# Nanobody substitutions against a Eubacterium nucleotidyltransferase domain protein

The nanobody covered one face of a helix, the loop after it and parts of neighbouring strands on its target, a polymerase beta nucleotidyltransferase domain-containing protein from Eubacterium sp. An11. All structures and binding effects described here were predicted by computation rather than measured in a laboratory.

Target sequence: MIMVIYTRMKKETLQGLNKSCLVSKRHLDAINKCVEIIQCFDLVFEEIILFGSCAKSRSRFGSDIDLMILVNEMPPKKKIFDLKNILCDEIEMKSGIEVDLKVATVTNFNSAKSFFYNVIKKDGIILWKS

Starting nanobody (VHH): QVQLVESGGGVVQAGGSLRLSCAASGSTLTINVLAWYRQAPGNVRRLVAAIIADSGIANYEDSVRGRFTISRDNAENTVSLQMNSLKPEDTAIYYCNVKLSAPGYPIRLESWGQGTQVTVSS

Folding the sequences together gives this model.
Amino acid sequence: MIMVIYTRMKKETLQGLNKSCLVSKRHLDAINKCVEIIQCFDLVFEEIILFGSCAKSRSRFGSDIDLMILVNEMPPKKKIFDLKNILCDEIEMKSGIEVDLKVATVTNFNSAKSFFYNVIKKDGIILWKS
Amino acid sequence: QVQLVESGGGVVQAGGSLRLSCAASGSTLTINVLAWYRQAPGNVRRLVAAIIADSGIANYEDSVRGRFTISRDNAENTVSLQMNSLKPEDTAIYYCNVKLSAPGYPIRLESWGQGTQVTVSS
Repeated sequence: MIMVIYTRMKKETLQGLNKSCLVSKRHLDAINKCVEIIQCFDLVFEEIILFGSCAKSRSRFGSDIDLMILVNEMPPKKKIFDLKNILCDEIEMKSGIEVDLKVATVTNFNSAKSFFYNVIKKDGIILWKS
Repeated sequence: QVQLVESGGGVVQAGGSLRLSCAASGSTLTINVLAWYRQAPGNVRRLVAAIIADSGIANYEDSVRGRFTISRDNAENTVSLQMNSLKPEDTAIYYCNVKLSAPGYPIRLESWGQGTQVTVSS
């Protein structure tokens, strides 16, 4: 069992600003493209954070890419919807990897009261920071 | 290190056109995204248009969509902004920007040009 998994899976290092994780080349390429698309989009943001199974080096073939974008001020819902649609068209439809995008303010993210945000602060990989 | 040299700014009457160019040189890093930003007096710097270097996917702010076109010349490593139907509201300093990475790494770095003034008069 273990030997079959060893010979069929190869992980590569994704180096973030704070720490690194191991993901497949397929996920690495998709994550890099997500960052490019977000950087190309008309959105003012402070950070892009990878979280979830990819950030914990526990991703499998079918694992999602979980991303948090931190902003100083929440954009209109239409802008978030438009970004999600571009990510769907360019990443999900082309690679088969789903992208779960979340947007939060820096203030709310840094609040000590959110268990969900605290897990991301602990486990997250900072992909870009202004 | 990437050095950015902007050109093409100036004074033009409303309804007119200008073409901005930005040449990137000295890069040992991969340029991933090329963009134009602008800053009007008393305002923050805002994205105007961006293009992904390898795919050519472009995005525009709402107020310029259909009037401005971003394009890339891969032979000259330049990005251009064709600005048509210019309005006085388009008056700003326009900055070239690039997002960069080491091969195989997520985007980490950016570089800015010095800016070029565009003035649209009535």

Residues are numbered sequentially along each chain, not by an antibody scheme. At the start, CDR1 and CDR2 gathered around target Glu36 and Cys40, while CDR3 lay across the helix and reached target Gln15 and Trp128. Each variant was made from the running best and compared with it. All substitutions are in the binder.

## 1. L109A

L109A, in CDR3, was predicted to be beneficial and became the running best. Neither leucine nor alanine made steady contact with the target, and a salt bridge between binder Asp54 and target Lys33 disappeared. The contacts did not explain the gain, which may have come indirectly through loop shape.

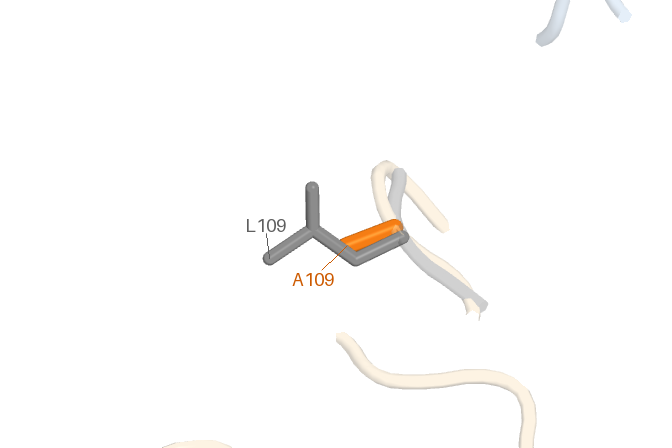
L109A, with no target residue close enough to draw; close-ups show the old side chain in gray, the new one in orange and target residues in blue. In every panel, a dashed line is a polar contact in that particular model; some don't hold up in repeat predictions, and the text doesn't count them.

## 2. Y105K

With Y105K in CDR3, the modelled interaction got weaker, and the variant was dropped. Tyrosine had rested against target Gln15, whereas lysine only grazed target Asn32. The salt bridge from binder Asp54 to target Lys33 returned, but apparently did not offset placing a long, charged side chain here.

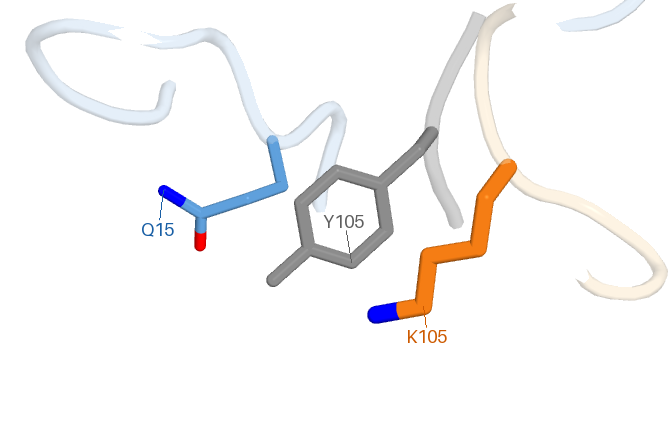
Y105K beside target Gln15.

## 3. N32K

N32K, in CDR1, was expected to enhance affinity and was carried forward. Asparagine had hydrogen-bonded to target Glu36 and lain against it; lysine kept the packing without the hydrogen bond. A positive charge beside this acidic residue plausibly helped, although this model showed no salt bridge between them.

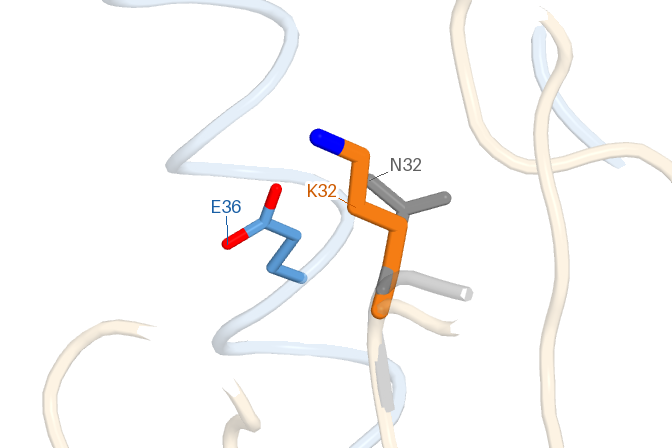
N32K beside target Glu36.

## 4. G104I

The CDR3 variant G104I was predicted to bind far more weakly and was discarded. Glycine had lightly touched target Leu28 and Asn32, while isoleucine skimmed target Thr13, Leu14, Gln15 and Leu28 without settling on any. The Asp54 salt bridge again reappeared. The loop may have needed glycine's small size or backbone freedom.

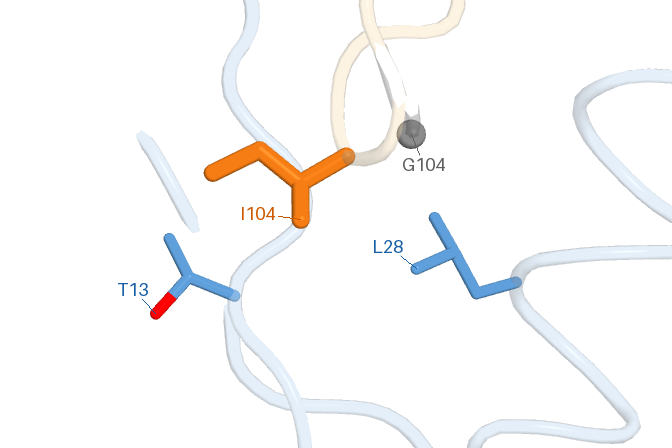
G104I with target Thr13 and Leu28.

## 5. P106V

P106V was predicted to be neutral, so CDR3 kept its proline. Proline had packed against target Leu14, and valine instead met target Asn32, Val35 and Leu127. This largely nonpolar patch seemed to accept either compact side chain.

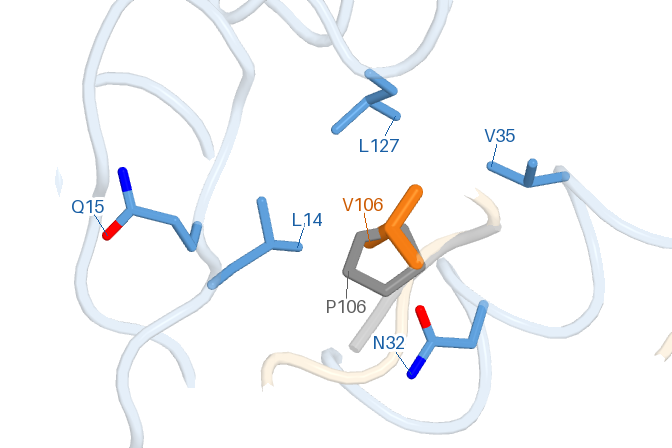
P106V among target Leu14, Gln15, Asn32, Val35 and Leu127.

## 6. K32Y

K32Y was expected to reduce affinity sharply, and lysine stayed. Lysine had lain against target Glu36, but the tyrosine variant could not be placed reliably, leaving its contacts unknown. A bulky, uncharged ring may have suited this acidic spot poorly.

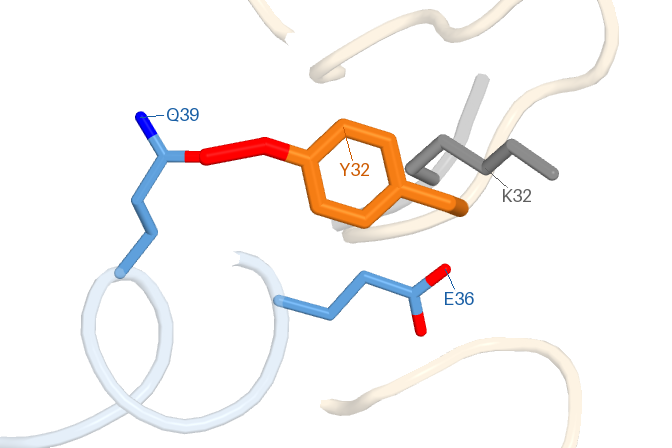
K32Y near target Glu36 and Gln39.

## 7. Y105R

Y105R was far inferior by the score and was not kept. Arginine packed against target Gln15 just as tyrosine had, so lost contact did not explain the drop. Together with the lysine result, this suggested that the position disfavoured long, positively charged side chains.

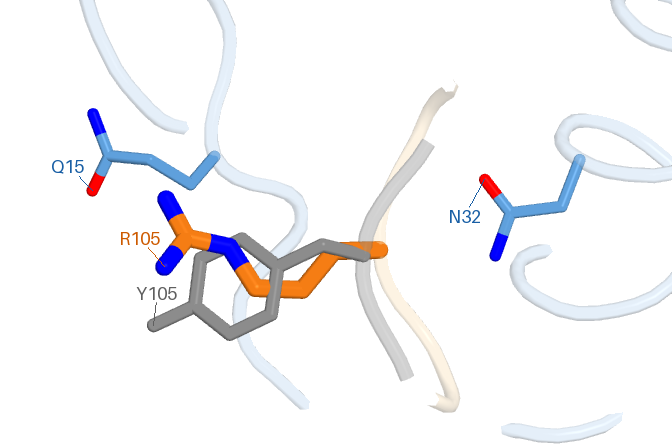
Y105R near target Gln15 and Asn32.

## 8. N59S

With N59S in CDR2, the modelled interaction got stronger, giving a new running best. Asparagine had hydrogen-bonded to the backbone of target Cys40 and packed against Cys40 and Phe41. Serine stayed against Cys40 and bonded to the backbone of target Asp42. Its short hydroxyl side chain probably fitted more easily where the helix gave way to the loop.

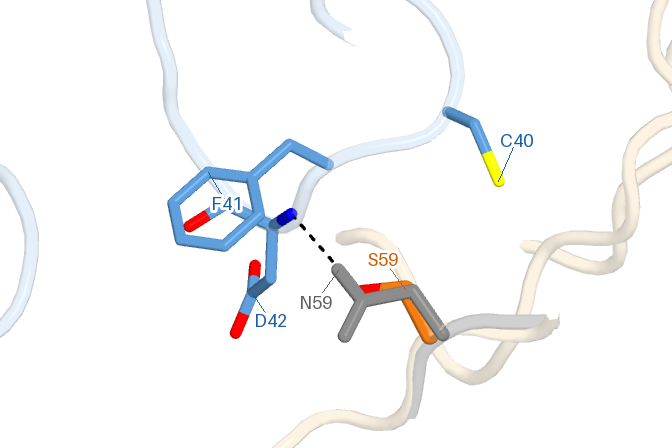
N59S with target Cys40, Phe41 and Asp42.

## 9. Y105K

Y105K, now alongside Lys32 and Ser59 in the binder, was predicted to be deleterious and was set aside. Tyrosine's packing on target Gln15 gave way to glancing contacts with Gln15 and Asn32. The backbone of binder Gly104 gained a hydrogen bond to target Asn32, but that did not rescue the variant.

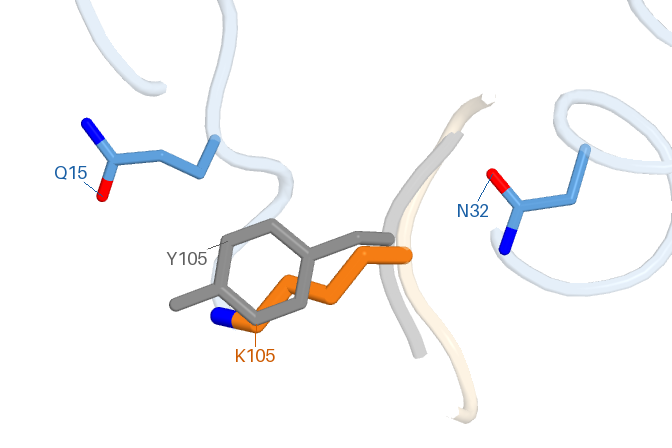
Y105K near target Gln15 and Asn32.

## 10. P106V

On the updated design, P106V left predicted affinity about the same, and proline was retained. Proline here touched target Leu14, Val35 and Leu127. Valine kept the last two and exchanged Leu14 for target Asn32, apparently an even trade.

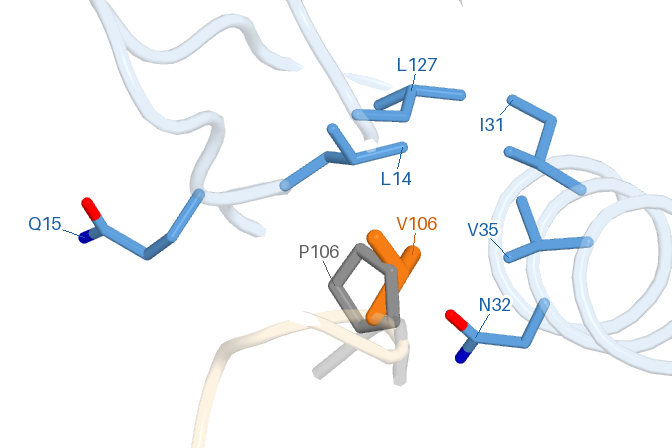
P106V among target Leu14, Gln15, Ile31, Asn32, Val35 and Leu127.

## 11. A58T

A58T, in CDR2, made no clear difference to the modelled interaction and was not adopted. Alanine had no lasting target contact, and threonine only brushed target Cys40. The position was probably too peripheral for the added hydroxyl and methyl groups to matter.

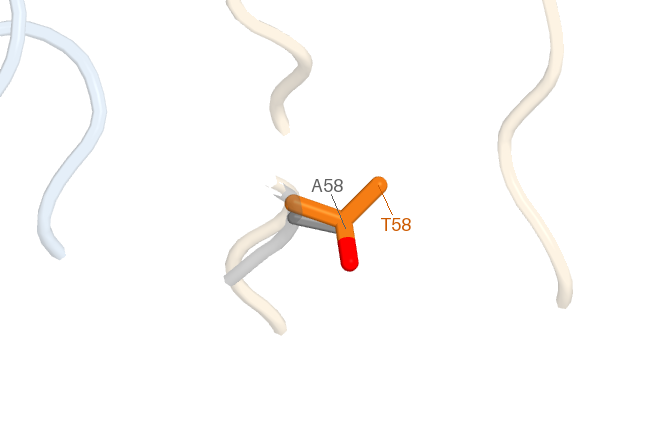
A58T, with no target residue close enough to draw.

## 12. R108L

The CDR3 substitution R108L was predicted to be neutral, leaving the running best unchanged. Arginine had rested on target Leu17, while leucine made only slight contact with target Trp128. Arginine's charge and packing therefore seemed dispensable, but the hydrophobic replacement found no snug fit.

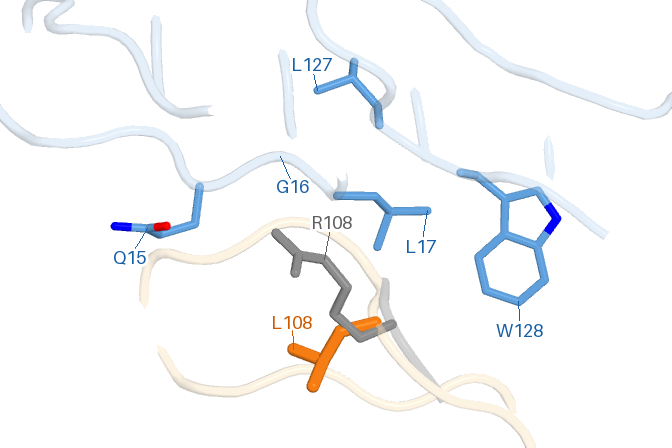
R108L with target Gln15, Gly16, Leu17, Leu127 and Trp128.

## 13. Y105S

Y105S was comparable by the score, and tyrosine remained. Serine gave up the packing on target Gln15 and just reached target Asn32, to which the binder Gly104 backbone gained a hydrogen bond. The ring was evidently not essential, so the lysine and arginine penalties more likely reflected their charge or length.

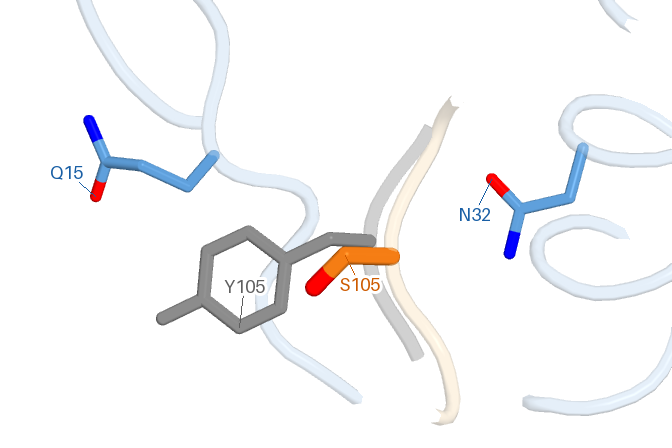
Y105S near target Gln15 and Asn32.

## 14. K32R

K32R was predicted to bind about as tightly as the running best, which kept its lysine. By this stage lysine both packed against target Glu36 and formed a salt bridge with it, and arginine did the same. Either flexible, positive side chain appeared to suit the glutamate.

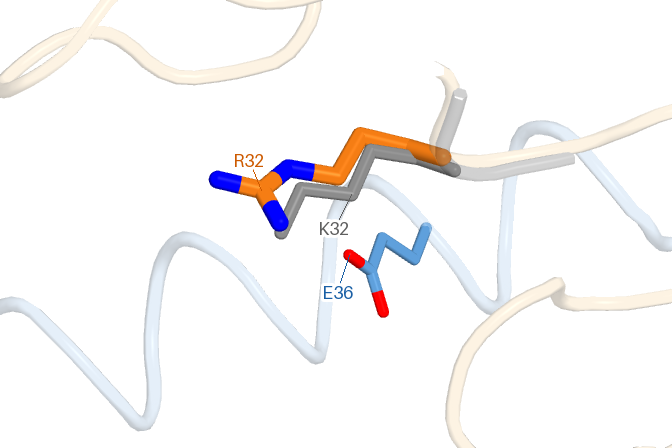
K32R beside target Glu36.

## 15. R108N

R108N was predicted to bind more tightly and was kept. Arginine's contact with target Leu17 was replaced by a light touch on target Trp128. Elsewhere, target Asn32 gained a hydrogen bond from the binder Gly104 backbone and packing from binder Pro106, while the binder Lys32 salt bridge to target Glu36 was lost.

Because leucine had been neutral, removing the charge did not by itself explain the gain. The smaller, polar asparagine may have let CDR3 settle against the helix, although the Gly104 bond had also appeared in variants that did not improve.

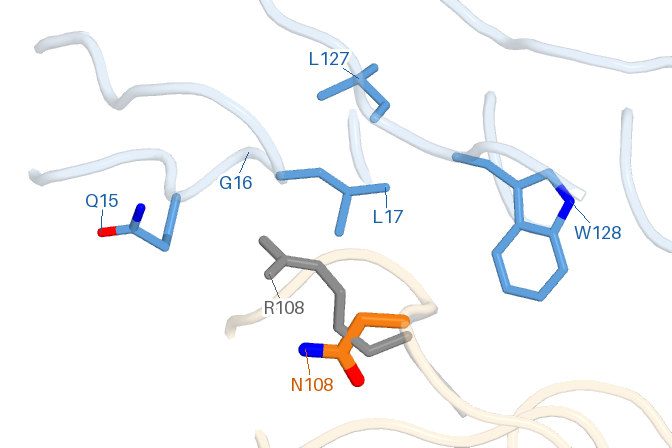
R108N with target Gln15, Gly16, Leu17, Leu127 and Trp128.

## The final design

The best design overall carried N32K+N59S+R108N+L109A. It was predicted to bind far more tightly than the starting nanobody, and its interface was modelled with confidence.

Final sequence: QVQLVESGGGVVQAGGSLRLSCAASGSTLTIKVLAWYRQAPGNVRRLVAAIIADSGIASYEDSVRGRFTISRDNAENTVSLQMNSLKPEDTAIYYCNVKLSAPGYPINAESWGQGTQVTVSS

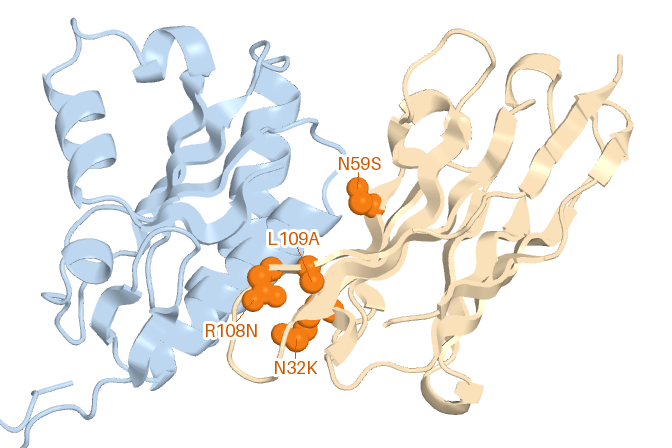
The whole final complex, with the target in pale blue, the binder in pale orange and the side chains that differ from the start as orange spheres.

## What the predictions favor on this target

The target helix carried most of the interface. Binder Val33, Ala50 and Ile52 covered target Cys40, with Val33 and Ile52 also meeting Glu36. Binder Ile107 spanned target Val35, Glu36, Gln39 and Trp128. These nonpolar binder residues were never varied, so only their contacts argue for keeping them.

The predictions favored lysine or arginine at binder position 32, facing target Glu36, and serine at 59, which in the final model bonded to the backbones of target Cys40 and Asp42. In CDR3 they favored glycine at 104, uncharged tyrosine or serine at 105, compact proline or valine at 106, asparagine at 108 and alanine at 109.

They weighed against tyrosine at binder position 32, isoleucine at 104, and lysine or arginine at 105. Individual salt bridges were a poor guide, since two variants with stronger predicted binding each lost one.